# Side-chain choices in a minibinder for an XRE family transcriptional regulator

The target, an XRE family transcriptional regulator or one domain of it: MISNLIKNDIERNPRMKRTYQDQDEALEFAMAVVKLRDELGWSQRKLADALGKPQSTIARIENGDSKPNLDTMEAIARVTNKQLKIAYI

The starting minibinder, 88 residues long: SRNTFREGDLTVAAIRVPAESELQLEIANEIAQKAKRTFANLGLVIDVETEKSGEGLFLHVRLASRDEKAKRIGELIIRQILKRLALQ

Here is the predicted structure of the unmutated complex.
Amino acid sequence: MISNLIKNDIERNPRMKRTYQDQDEALEFAMAVVKLRDELGWSQRKLADALGKPQSTIARIENGDSKPNLDTMEAIARVTNKQLKIAYI
Amino acid sequence: SRNTFREGDLTVAAIRVPAESELQLEIANEIAQKAKRTFANLGLVIDVETEKSGEGLFLHVRLASRDEKAKRIGELIIRQILKRLALQ
């Protein structure tokens, strides 16, 4: 699934493995928040307002620019009446 | 899930987007493929191809939605792809 170019870059620069993992994780969080917001019919502003956070915080998460911390994920679950499920795999 | 475009689908994007490097192109392609898998059952149809030509490196993305709700998700996916190609 990972392209040979990415694998080769990791071989040359082992530090890039963490960078690619961080990007992948941030994308997973971004898509989860987008799907949840769409399910509710909420705007980014409405979700941010419900959390008491700046709209830019939601935008950065949904754009894949930052991974939300646990407090933010818990707050999202609370204001959307969802359960946050956490597991080590 | 079948990735099939149909008459009556709402076109979200039909774009040819340049990339600055082969590595950047492959990262953007991986994003598009992940979105295709993640949203396969949410009313989105995504077709993505890479182009390496004398004009440069390009990602082709065709994205359609079954309804207005899915269209908003499609628009956010396009934004993610454009951001990774350094075009914002």

The site is mostly helical, with nonpolar target residues such as I6, L27, A30, M31 and V34 lying among polar ones such as Q23, D24, E28 and D38. All structures and binding outcomes here are computed predictions, not measurements.

Each variant is made from, and compared with, the baseline: the best design so far. The first baseline is the starting binder, which cannot be placed on the target with confidence. Residues belong to the binder unless marked as the target's.

## I73V

What does I73V do in helix 2? It ranks about the same. Removing one carbon leaves the binder's placement uncertain, so there are no contacts to interpret.

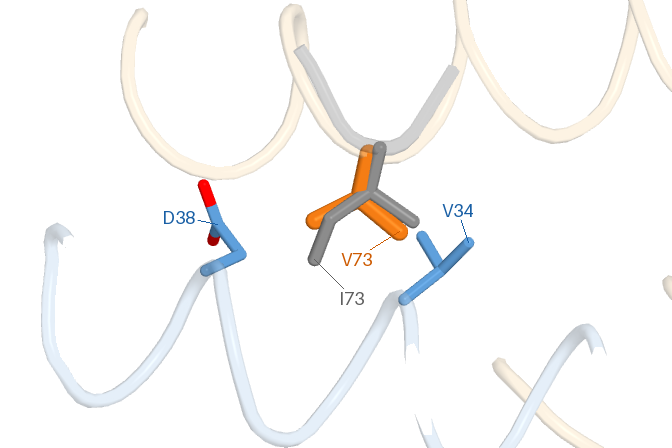
I73V, with the old side chain gray, the new one orange, and target V34 and D38 blue. These views use one predicted model apiece and draw its polar contacts as dashes; some don't hold up in repeat predictions, and the text doesn't count them.

## L76K

Does L76K, which adds a charge to helix 2, make a difference? Predicted binding is essentially unchanged. Neither leucine nor lysine yields a reliable complex.

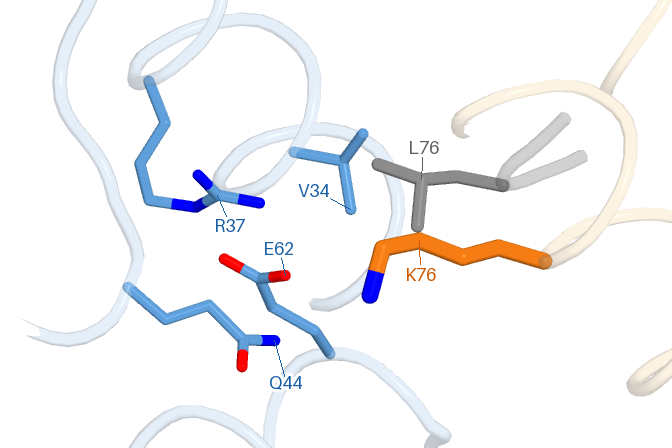
L76K with target V34, R37, Q44 and E62.

## I73M

How does the more flexible side chain of I73M fare? It ranks level with the baseline. Like valine, methionine leaves the docking unresolved.

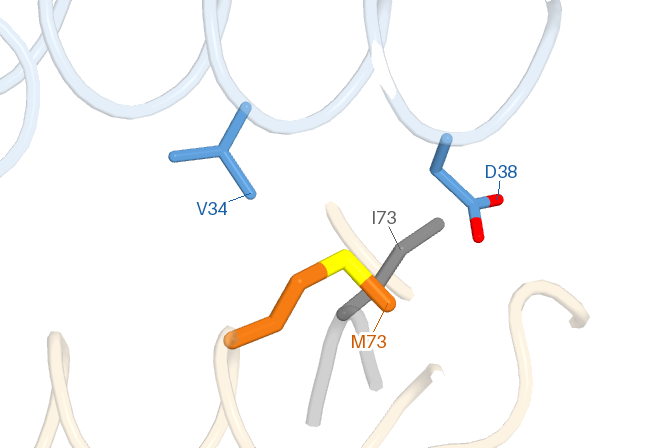
I73M with target V34 and D38.

## L76F

What happens when L76F puts a ring on helix 2? The modelled interaction gets much stronger. The binder now has a defined position, with F76 against target A30, M31 and V34. A broad aromatic face probably covers this nonpolar patch as leucine and lysine cannot. This variant becomes the baseline.

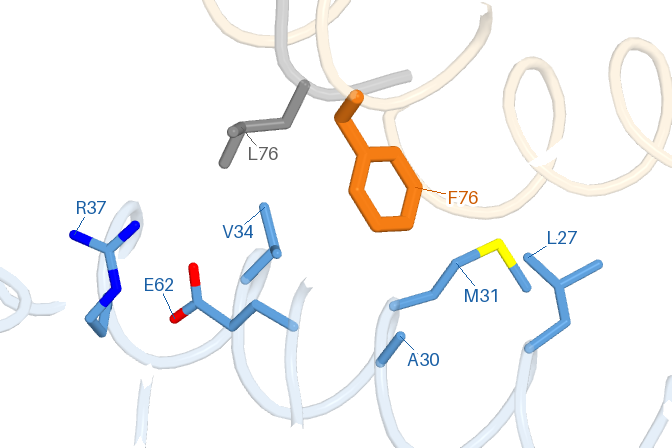
L76F with target L27, A30, M31 and V34.

## K34R

What follows from K34R, which keeps a positive charge on helix 1? Predicted binding is far weaker. Arginine retains lysine's salt bridges to target D24 and E28 and its contact with target M31, and adds target L27. Elsewhere, Q80 loses a hydrogen bond to the target's E62 backbone, and R72 nears the like-charged target R37. The cost may lie in these indirect shifts.

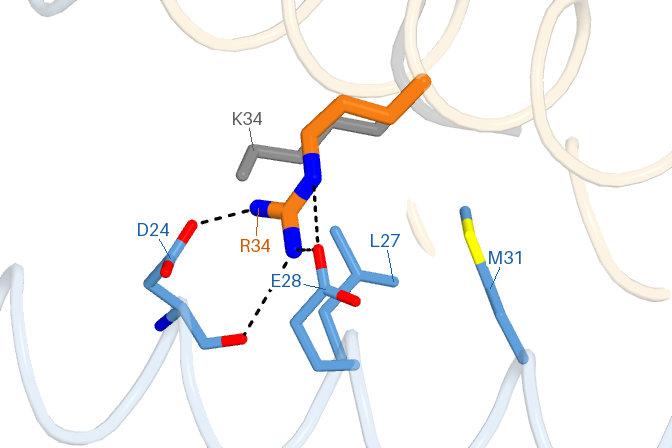
K34R with target D24, L27, E28 and M31.

## R72K+L87R

Where does R72K+L87R, in helix 2, rank? It ranks worse. R72 and L87 only graze target D38 and Q23, respectively, and their replacements hold no steady contact. T38, Q80 and R84 also lose interactions with target K35, E62 and Q23, which may matter, but neither mutation can be blamed alone.

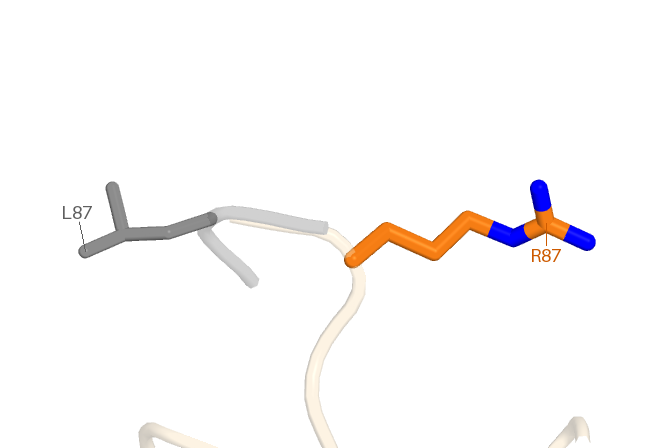
L87R, with the old binder laid onto the new pose and no target residue near enough to draw.

## L23F+R72I

What does L23F+R72I, one mutation in each helix, do? It is predicted to diminish binding sharply. F23 keeps leucine's contacts with target L5, I6 and D9 and adds target Y20, while I72 gives up a marginal contact with target D38. These small differences do not explain so large a drop.

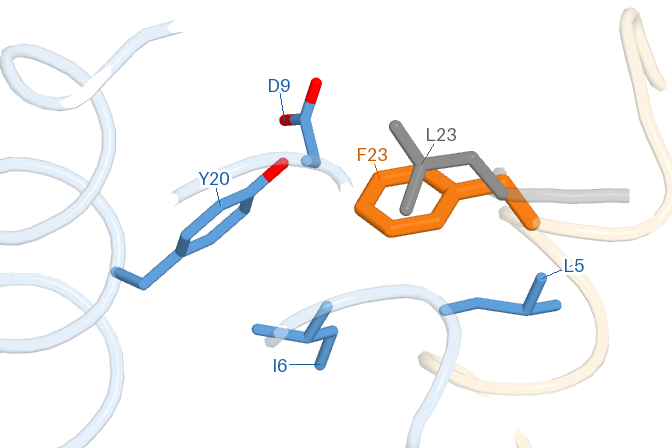
L23F with target L5, I6, D9 and Y20.

## Q80W+L87Q

How does Q80W+L87Q fare in helix 2? The pair is predicted to boost binding. Q80 rests on target L27 and hydrogen-bonds to the target backbone at E62 and N63. W80 keeps the bond to target E62 and spreads across target A26, L27, A30, N63 and G64, as suits a large ring system carrying a hydrogen-bond donor.

Q87 hydrogen-bonds to target Q23, which leucine only brushes, and R84 gains a bond there too. These gains apparently outweigh losses such as the salt bridge from K34 to target E28. Both mutations enter the baseline, their separate shares unknown.

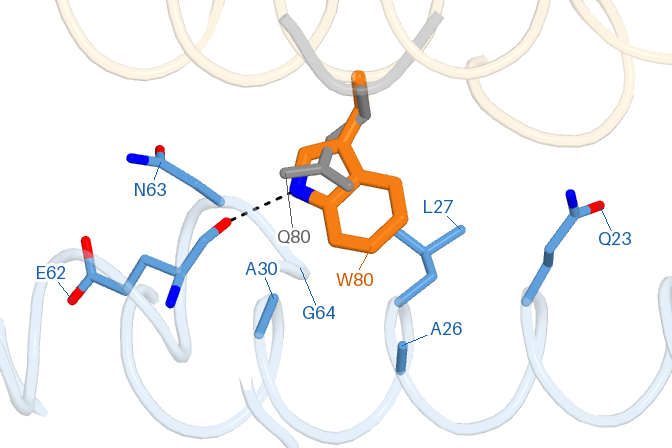
Q80W with target A26, L27, A30, E62, N63 and G64.

## K69G

What happens when K69G removes a side chain from helix 2? The modelled interaction gets weaker. Lysine lies against target D38 in a salt bridge, whereas glycine hardly reaches it, and R72 loses its own bridge to that aspartate. Lost charge pairing is a likely cause, and glycine may also loosen the helix.

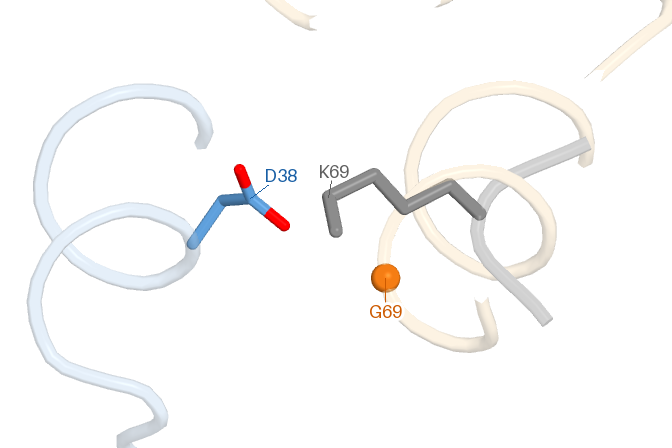
K69G with target D38.

## A35S+R84A

How does A35S+R84A, spanning both helices, compare? Predicted binding is weaker. Position 35 only skims target M31 either way. A84 loses arginine's packing and hydrogen bond with target Q23, and K83 loses its salt bridge to target D65. That points toward R84A, though it is not tested alone.

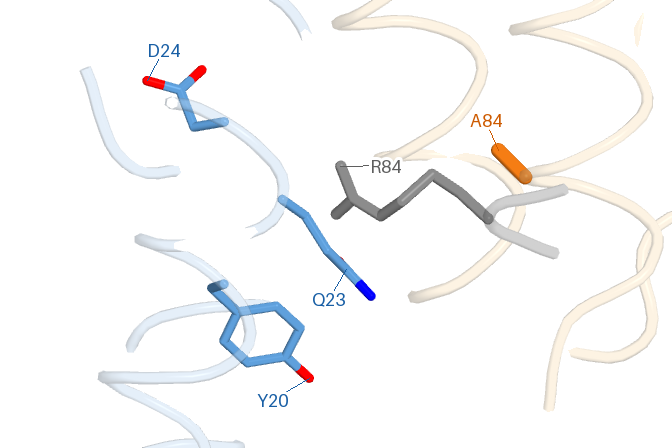
R84A with target Y20, Q23 and D24.

## I31K

What is the effect of I31K in helix 1? It is predicted to be highly damaging. Isoleucine sits against target L27, and with lysine the binder can no longer be placed reliably. Burying a charge against a nonpolar surface is the probable penalty.

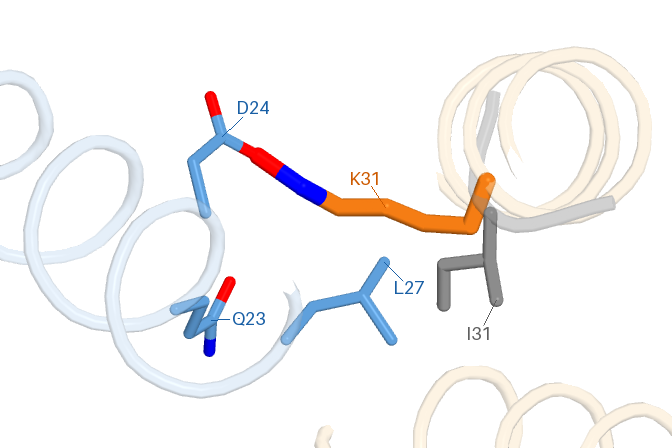
I31K with target Q23, D24 and L27.

## E30K

What comes of E30K, a charge reversal in helix 1? The variant ranks far worse. Glutamate leans on target I6, while lysine finds no lasting partner. Other contacts shift both ways, with E26 leaving target I6 and K34 regaining target E28. The size of the drop is not fully explained, but the site's acidic residues evidently do not make every positive charge useful.

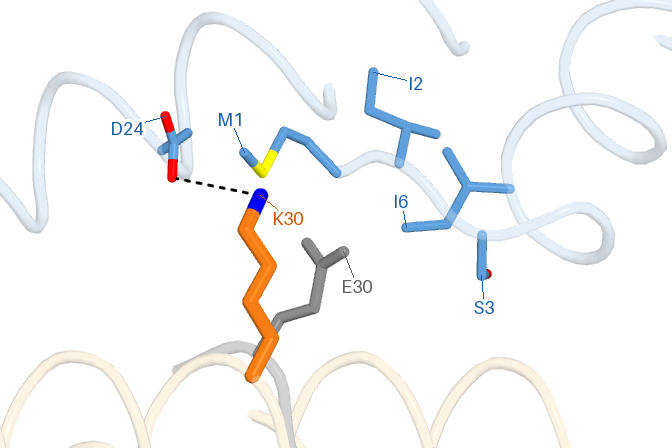
E30K with target M1, I2, S3, I6 and D24.

## F39L+R84K

How does F39L+R84K, which shrinks a side chain on each helix, perform? It is predicted to diminish binding. L39 keeps target M31 and K35 but misses target V34, which phenylalanine reaches. K84 still touches target Q23, but neither it nor Q87 hydrogen-bonds there now. Either loss could contribute.

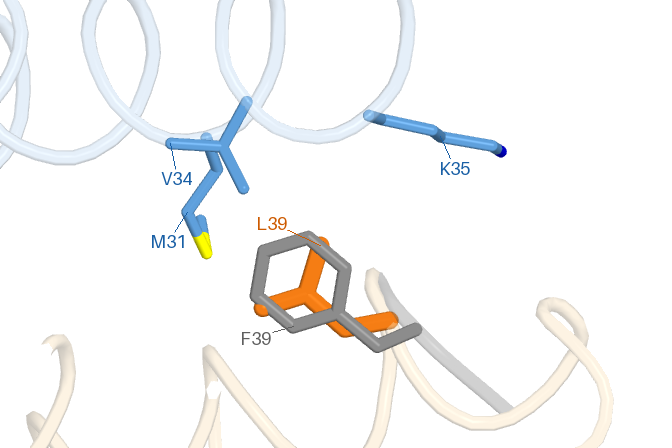
F39L with target M31, V34 and K35.

## L23Y

What does L23Y do in helix 1? Predicted binding is weaker. Tyrosine keeps target L5 and I6 and gains a hydrogen bond to target Y20, but loses target D9, while E26 slips off target I6. Together with the variant containing L23F, this suggests that leucine fits here better than a ring.

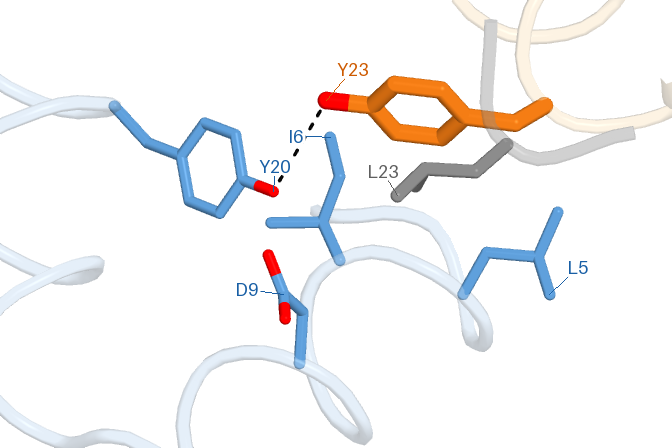
L23Y with target L5, I6, D9 and Y20.

## K34F+I73Q

Where does K34F+I73Q, altering both helices, stand? It ranks far worse, with no dependable docking. In the baseline, K34 pairs with target D24 and lies along target L27 and M31, while I73 scarcely meets target V34. Phenylalanine cannot form that salt bridge, a plausible cause, although I73Q may contribute.

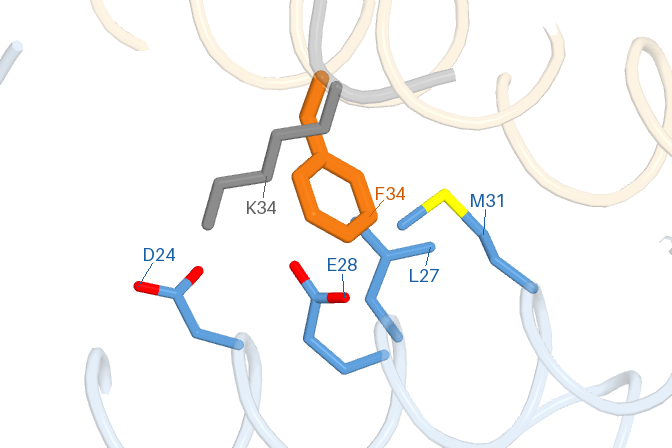
K34F, laid onto the earlier design's pose, with target D24, L27, E28 and M31.

## E26V

Does E26V in helix 1 change anything? It is predicted to be tolerated, ranking about the same. Valine keeps glutamate's contact with target I6 and drops target S3, so the charge seems dispensable. The baseline retains E26.

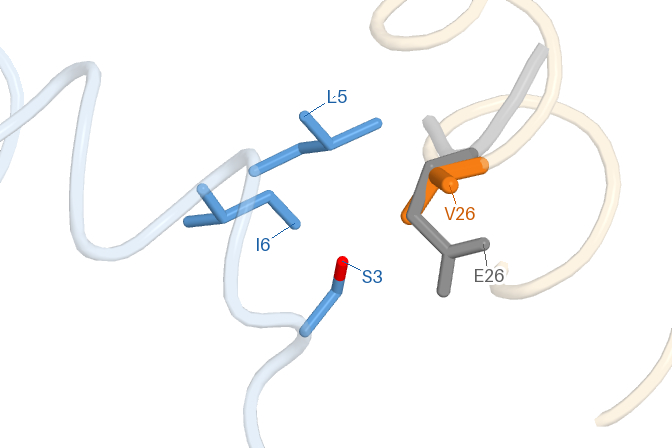
E26V with target S3, L5 and I6.

## K69R+W80Q

What results from K69R+W80Q in helix 2? The modelled interaction gets much weaker. R69 preserves the packing and salt bridge with target D38, but of tryptophan's partners Q80 keeps only target L27. Losing the ring is the likelier cause, though the two mutations are not separated.

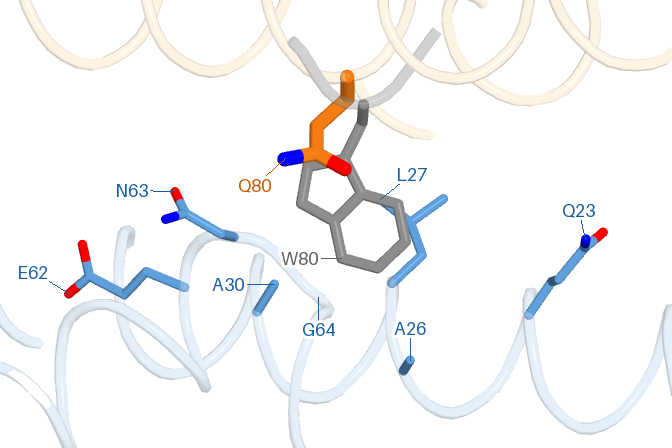
W80Q with target A26, L27, A30, E62, N63 and G64.

## E30H+W80N

How does E30H+W80N, with a mutation in each helix, fare? It ranks worse. H30 trades target I6 for packing and a hydrogen bond with target D24, while K34's salt bridge moves from target D24 to E28. N80 touches only target L27, again suggesting that a small amide covers too little surface, though H30's share is unknown.

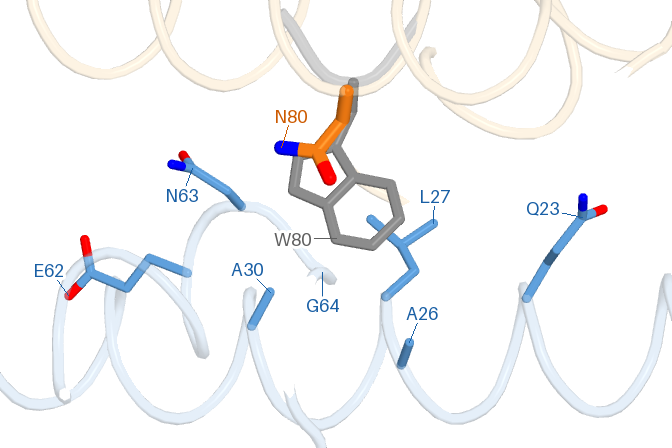
W80N with target A26, L27, A30, E62, N63 and G64.

## L76F+Q80W+L87Q and what the target wants

The best design carries L76F+Q80W+L87Q and ranks far better than the start, with a confidently predicted interface: SRNTFREGDLTVAAIRVPAESELQLEIANEIAQKAKRTFANLGLVIDVETEKSGEGLFLHVRLASRDEKAKRIGEFIIRWILKRLAQQ

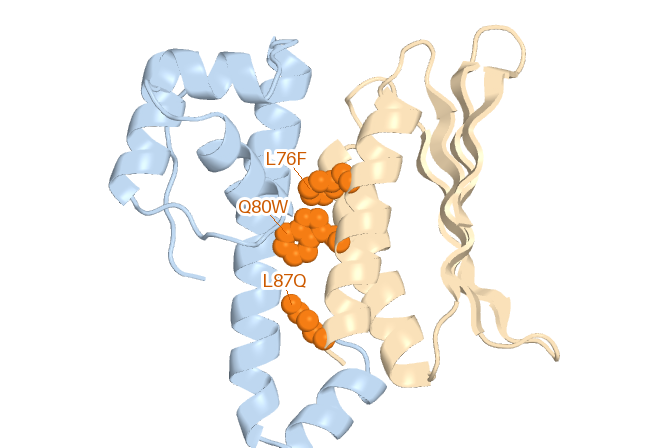
The final complex, with the target pale blue, the binder pale orange and side chains that differ from the start as orange spheres.

The predictions favor a nonpolar core over target L27, A30, M31 and V34, built from aromatic F76, W80 and F39 and aliphatic I31. The evidence is cleanest at positions 76 and 31, each changed alone. Against target L5 and I6, they favor leucine at position 23, with glutamate at 30 also meeting target I6.

Around that core, they favor specific polar pairs: K34 with target D24, K69 and R72 with target D38, K83 with target D65, and R84 and Q87 with target Q23. Position 26 accepts valine as well as glutamate.

They disfavor lysine at 30 or 31, arginine at 34, glycine at 69 and tyrosine at 23. Combined mutations also argue, less directly, against phenylalanine at 23 or 34 and smaller side chains at 39, 80 or 84.